# Designing a minibinder against a fungal NmrA-like protein

This site on an NmrA-like domain-containing protein from leotiomyceta is built mostly from loops, where nonpolar side chains lie among charged ones and exposed backbone. A helical binder of 63 residues has to cover the greasy parts without stranding polar groups away from water. All structures here are computed models of the complex, and the outcomes are predicted from them rather than measured.

Target sequence (possibly one domain of the protein): MGYILYLVTYDRGTYLNTGKSKPYHWSFFIQKEIKSAVNLGIAHQLRGMPGAFFYKGPEEMDLNESGPLKEELQIGEVDAAKLDLVHERLKECGIDAVESSGWNCQDWALEGLEKLRAEGFVDETYTQEVVRNWLKEK

Starting binder: MPSPEVVEKFLKKETDNPVMQKFILRKMKEGGMEPTEENARKLLILMAKGGDEDELVKILKSQ

The predicted pose of the binder on its target:
Amino acid sequence: MGYILYLVTYDRGTYLNTGKSKPYHWSFFIQKEIKSAVNLGIAHQLRGMPGAFFYKGPEEMDLNESGPLKEELQIGEVDAAKLDLVHERLKECGIDAVESSGWNCQDWALEGLEKLRAEGFVDETYTQEVVRNWLKEK
Amino acid sequence: MPSPEVVEKFLKKETDNPVMQKFILRKMKEGGMEPTEENARKLLILMAKGGDEDELVKILKSQ
Repeated sequence: MGYILYLVTYDRGTYLNTGKSKPYHWSFFIQKEIKSAVNLGIAHQLRGMPGAFFYKGPEEMDLNESGPLKEELQIGEVDAAKLDLVHERLKECGIDAVESSGWNCQDWALEGLEKLRAEGFVDETYTQEVVRNWLKEK
Repeated sequence: MPSPEVVEKFLKKETDNPVMQKFILRKMKEGGMEPTEENARKLLILMAKGGDEDELVKILKSQ
């Protein structure tokens, strides 16, 4: 039995001092159960902020209560027996500890996309270029 | 007694992430936040729930 794999985005609003839009937050979401008001699954995302990002591992959540969700892009499927492999592959992604580098959660998610693609979880049509272009404006 | 050493000891007990420990200590110092366990806990809670740069500034200014 396979679970649907999503890449989801969240609107972070604008910076207080400049009013410029913040880059959207990106997260992987493996949907396990969906009903009318409930969308349960496992999120994999980077937490923290530049200079102190960290990957907490799998997080059980209801996507409908996870925040100001903007986009849900279905990118593939994960066999239920391979949920731990998602965690193991995403742990291999690098995390930049330099506050001023410009690196953020989107860069982490793009490396993660390639790790998951190598395991066959990502539909071949969702290249980094396609994903980046599709979500760039968000 | 408030001190960076009290905060460092507290942070080592609360998290095993050394990047997070150093980050919190640095932000408390830069923001003029008193180096207490209570204040360090406020920052740990913010980081754990996914707070961002603006929320950090708000916490530092509320001191």

Each step mutates the running best, initially the starting binder, and is compared with it. Mutations always refer to the binder.

## Step 1: K27H

K27, in binder helix 2, forms a salt bridge with target E99. With histidine there, predicted affinity is lower. The complex cannot be modelled with confidence, but histidine is shorter and mostly uncharged, so it probably replaces that bridge poorly.

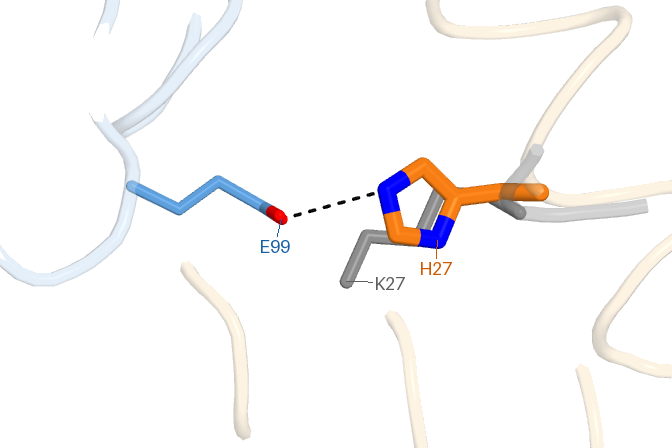
K27H near target E99, with the old side chain gray, the new one orange and target residues blue, as in all close-ups. The close-ups each come from a single predicted structure, whose polar contacts are dashed; the text goes by what most predictions agree on, which may be fewer bonds.

## Step 2: F23G + K27Y + A48I

Binder F23 rests against target M49, G51 and A52, K27 pairs with target E99, and A48 in helix 3 has no lasting contact. This variant is expected to be a weaker binder, and its placement is uncertain. Losing either the aromatic ring or the positive charge could be responsible, and the mutations' effects cannot be separated.

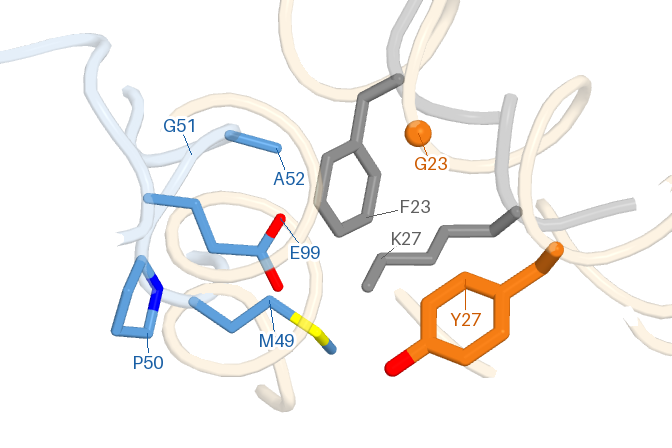
F23G and K27Y, overlaid on the earlier pose, with target M49, G51, A52 and E99.

## Step 3: M47F + E53L + D54W

Binder M47 lies against target G48 and M49. E53 pairs with target R12 and touches M49 and P50. D54 contacts target L16, hydrogen-bonds to its backbone and forms a salt bridge with K22. Predicted binding is weaker, with no reliable pose. Replacing two carboxylates with hydrophobic groups may deprive the target's basic residues of partners, though the rigid ring at 47 could also contribute.

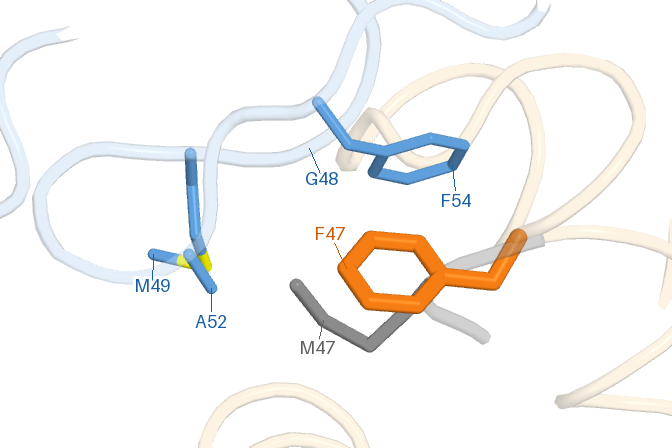
M47F beside target G48, M49, A52 and F54.

## Step 4: K58L

K58, in binder helix 4, only grazes target L16. Leucine is predicted to be advantageous, and the variant becomes the running best. L58 settles against L16, while binder E53 trades contact with target P50 for Y15. A branched hydrocarbon probably covers the target's leucine better than a flexible, charged lysine does.

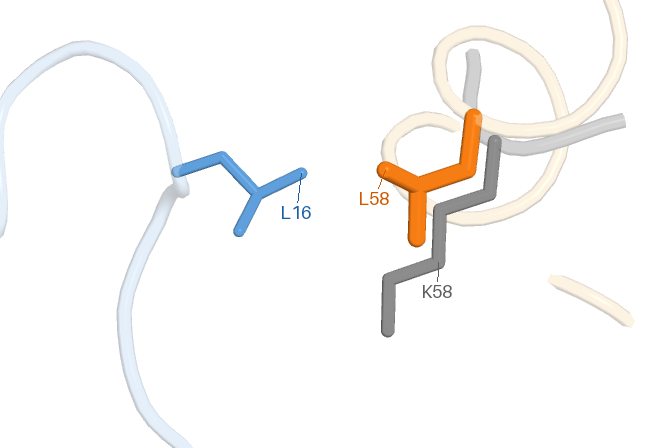
K58L next to target L16.

## Step 5: F23Y + G32S + K49N

Binder F23 covers target M49, G51 and A52, while the loop residues G32 and K49 make no consistent contact. Predicted affinity is lower, so none of these is kept. There is no dependable model of the complex. Suspicion falls on F23Y as the only mutation of an interface residue, but this step does not isolate it.

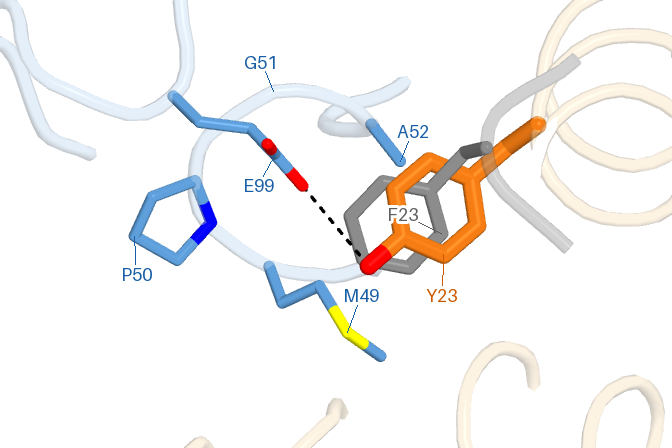
F23Y with target M49, P50, G51, A52 and E99.

## Step 6: F23Y

Here the sole change is a hydroxyl on the ring that covers target M49, G51 and A52. It is predicted to be damaging, and the pose is again uncertain. F23Y could therefore account for the previous result. The hydroxyl may crowd the target loop or give up water without finding a hydrogen-bond partner.

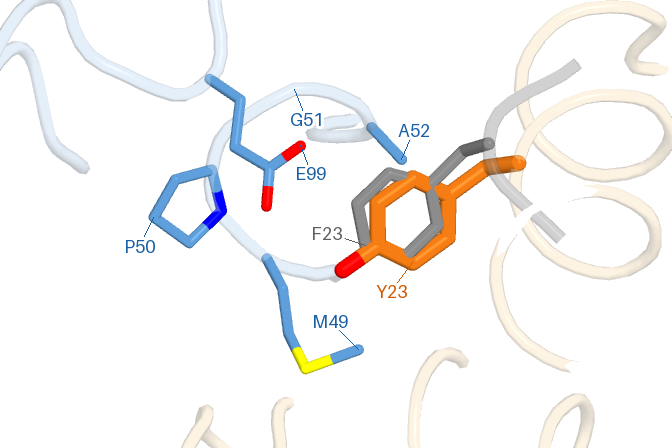
The single mutation F23Y facing target M49, G51 and A52.

## Step 7: D54Q

Binder D54 engages both the backbone of target L16 and the charge of K22. With glutamine, predicted binding is much weaker, and no convincing pose emerges. Glutamine can still hydrogen-bond, but it is neutral and one carbon longer, so it probably cannot satisfy both partners as aspartate does.

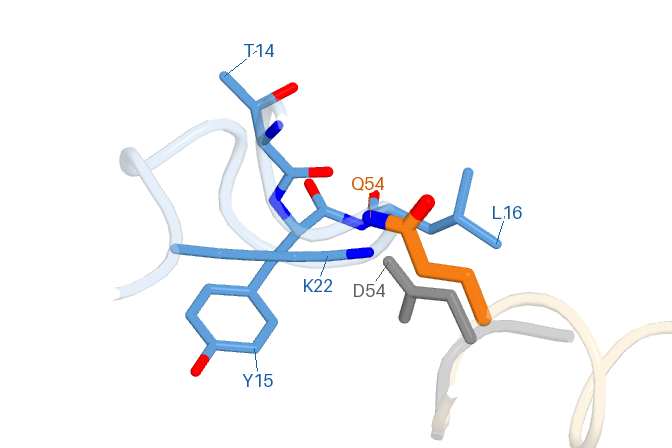
D54Q, overlaid on the earlier pose, near target T14, Y15, L16 and K22.

## Step 8: L56A

L56, in binder helix 4, leans on target M49 in the starting design. The alanine variant is expected to be a much weaker binder and cannot be placed reliably. Removing most of the side chain may leave a gap near M49 or loosen the binder's own helical packing.

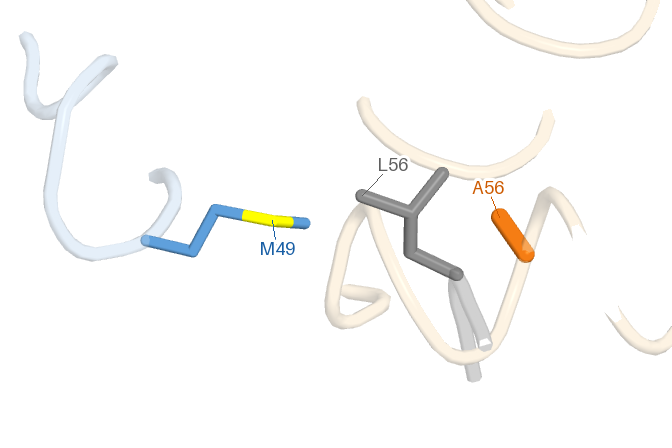
L56A, overlaid on the earlier pose, beside target M49.

## Step 9: F23Y + G50Y + D54T

These mutations alter the ring over target M49, G51 and A52, a loop glycine without steady contacts, and the aspartate that holds target L16 and K22. Predicted affinity is much lower, and the binding mode is unresolved. Positions 23 and 54 have each proved sensitive alone, so the result says little about G50Y.

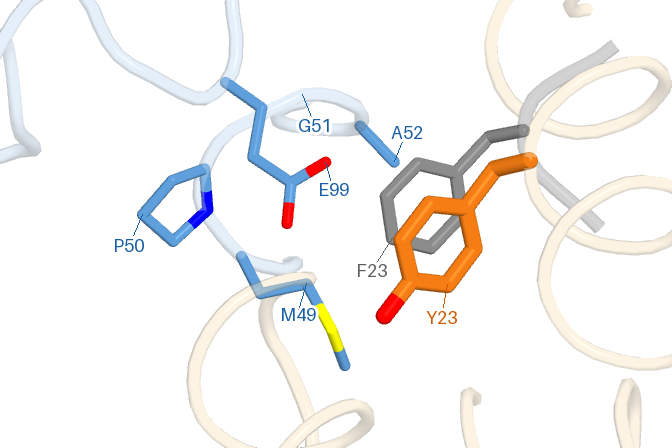
F23Y, overlaid on the earlier pose, with target M49, G51, A52 and E99.

## Step 10: R26E + D52G + D54T

All three original residues form salt bridges with the target: R26 with E99, D52 with R12 and K22, and D54 with K22. The combination is predicted to be severely damaging and yields no trustworthy pose. It strips two acids from a basic patch and puts a negative charge opposite target E99, any of which could contribute.

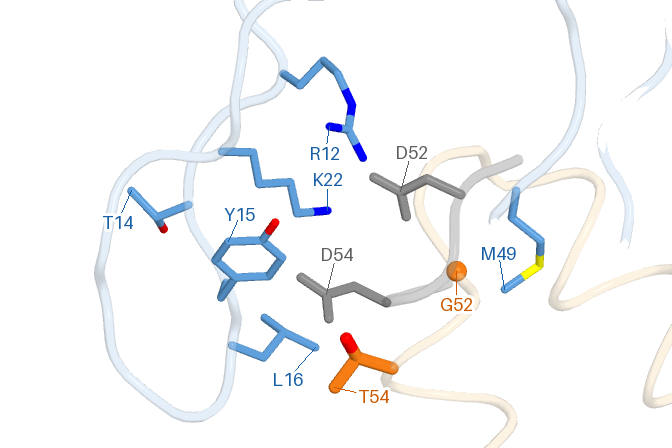
D52G and D54T near target R12, L16 and K22.

## Step 11: V19I

V19, in binder helix 2, brushes target G51 and A97. Isoleucine is predicted to be tolerated, with no clear gain, so the running best keeps valine. I19 makes fuller contact with A97, but one extra carbon against an alanine apparently buries too little surface to matter.

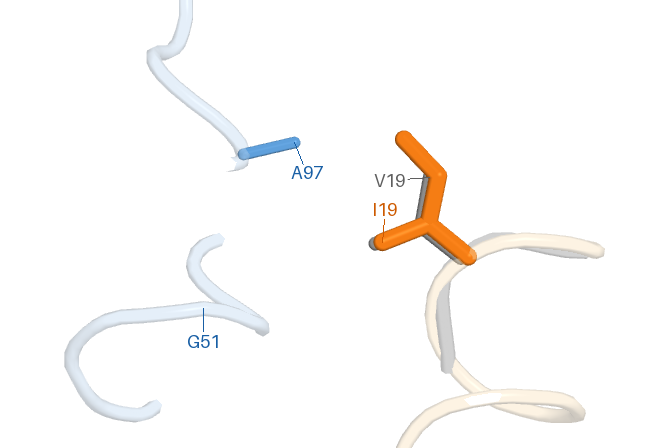
V19I beside target G51 and A97.

## Step 12: K27E + G51R + L56F

Binder K27 pairs with target E99, binder G51 skims target G48 and M49, and L56 lies near M49. Predicted binding is much weaker, and the models give no firm placement. A glutamate at 27 could repel E99, and arginine may not fit where the loop had glycine. The share of L56F is unknown.

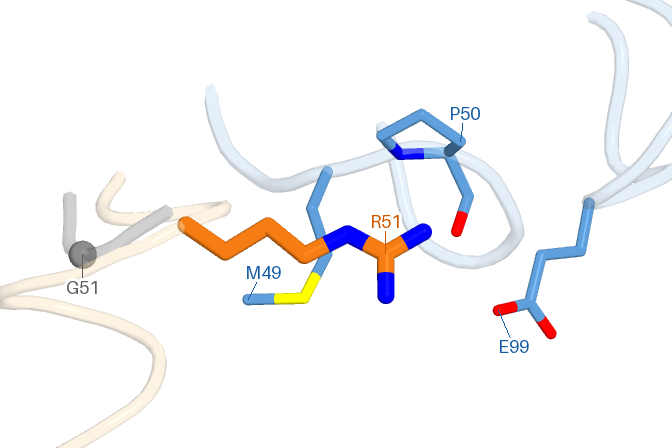
G51R, overlaid on the earlier pose, with target M49, P50 and E99.

## Step 13: K29Y + K49N + E55D

None of the three original residues, in helix 2, a loop and helix 4 respectively, touches the target consistently. Predicted affinity is higher, and all three mutations join the running best.

N49 just reaches target R47, while Y29 and D55 make no steady contact. Binder M47 gains a backbone hydrogen bond with target G48, and V19 meets target A52 and F54. Binder M20, F23 and M47 lose their contacts with target A52, G51 and M49, respectively. Removing a lysine near R47 may ease repulsion, but no single mutation can take the credit.

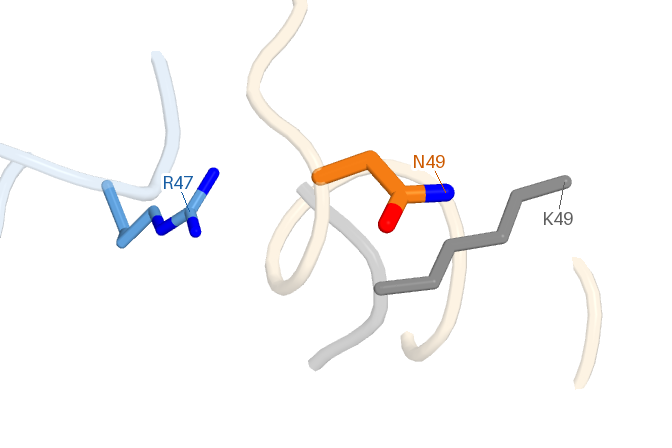
K49N near target R47.

## Step 14: G50Y

Binder G50, in the loop between helices 3 and 4, now makes glancing contact with target G48. The tyrosine variant is expected to be a stronger binder and becomes the running best.

Y50 nestles among target R12, H25, F53 and C105, and hydrogen-bonds to the backbone of C105. Binder F23 and M47 regain target G51 and M49, respectively, while V19 loses A52 and F54. The ring probably fills space that glycine leaves empty, with a partner available for its hydroxyl. The predicted loss in step 9 thus likely comes from the accompanying mutations.

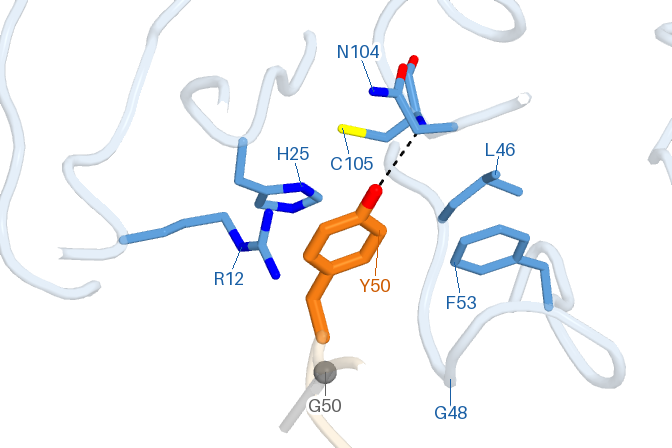
G50Y among target R12, H25, L46, F53 and C105.

## Step 15: L56F

By now, binder L56 has only marginal contact with target M49. With phenylalanine, predicted binding is stronger, and the mutation is carried forward.

F56 itself has no steady target contact. Binder L46 comes against target M49, binder E53 moves near the like-charged target E99, and F23 and D54 lose touch with target E99 and Y15, respectively. These shifts do not clearly explain the gain. Together with L56A, the result suggests that bulk here supports the binder's own packing.

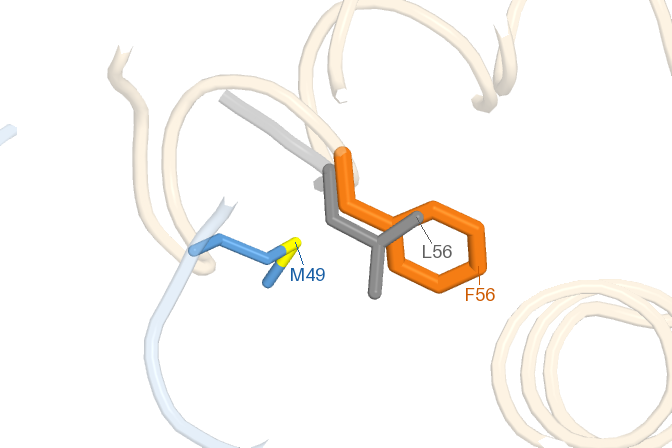
L56F near target M49.

## Step 16: F23Y

In the current running best, binder F23 still covers target M49, G51 and A52. Tyrosine makes predicted affinity much lower. This time a pose is available: Y23 keeps M49 and A52 but loses G51. That fits the earlier inference that this snug, largely nonpolar spot accommodates a hydroxyl poorly.

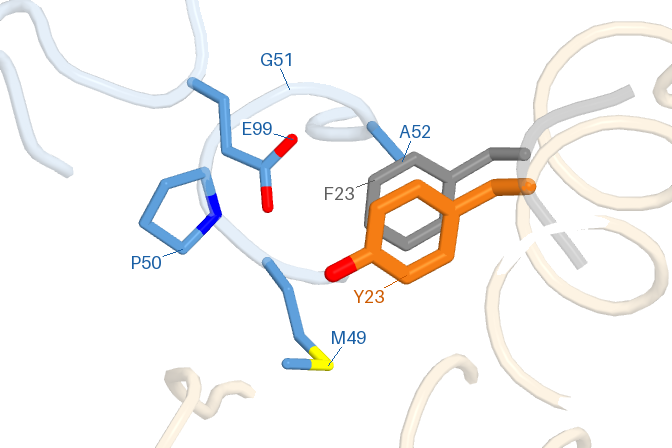
F23Y against target M49, G51 and A52.

## Step 17: D54T

Binder D54 lies against target L16 and K22, keeping its backbone hydrogen bond and salt bridge. Threonine on its own is predicted to be very damaging, and no well-defined complex results. Like glutamine and tryptophan, it lacks the negative charge, which points to the carboxylate as the likely requirement.

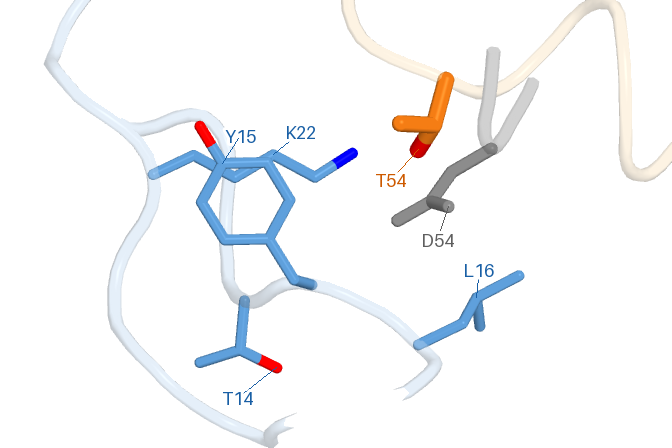
D54T, overlaid on the earlier pose, near target Y15, L16 and K22.

## Step 18: K9E

K9, in binder helix 1, has no lasting contact with the target. Reversing its charge leaves predicted affinity essentially unchanged, and the running best keeps lysine. E9 makes no steady contact either, so charge this far from the interface seems to matter little.

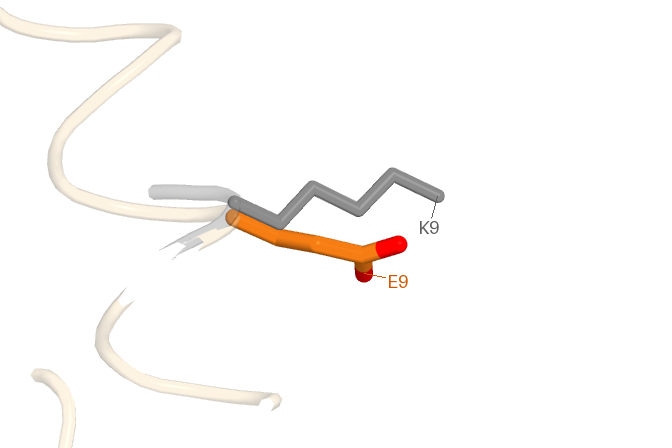
K9E, with no target residue close enough to be drawn.

## The resulting design

The best design overall comes from step 15 and carries K29Y + K49N + G50Y + E55D + L56F + K58L. Its predicted affinity is much higher than that of the starting binder, and its interface is modelled with confidence.

Final binder: MPSPEVVEKFLKKETDNPVMQKFILRKMYEGGMEPTEENARKLLILMANYGDEDDFVLILKSQ

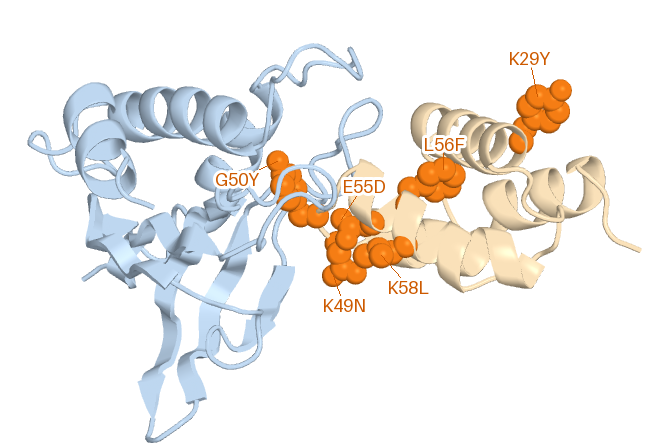
The whole final complex, with the target pale blue, the binder pale orange and side chains that differ from the start as orange spheres.

## What this target wants from a binder

The predictions favor nonpolar cover for the target loop from G48 to A52. Binder F23, L46 and M47 surround target M49, while M47, N49 and G51 hydrogen-bond through their backbones to target G48. Position 23 is best left as phenylalanine. Tyrosine instead suits position 50, where its ring sits among target R12, H25 and F53 and its hydroxyl can reach the backbone of C105.

Around this center, the models favor complementary charges. Binder D54 serves both target K22 and the backbone of L16, and lysine is preferred to histidine at 27, opposite target E99. Binder D52 and R26 also form salt bridges, with target R12 and K22 and with E99 respectively, though neither is tested alone. Leucine at 58 covers target L16, and a large hydrophobic residue at 56 appears to help indirectly.

The changes predicted to weaken binding, and so to avoid, are a hydroxyl on the ring at 23, a neutral residue at 54, a small side chain at 56, and combinations that remove or reverse the paired charges.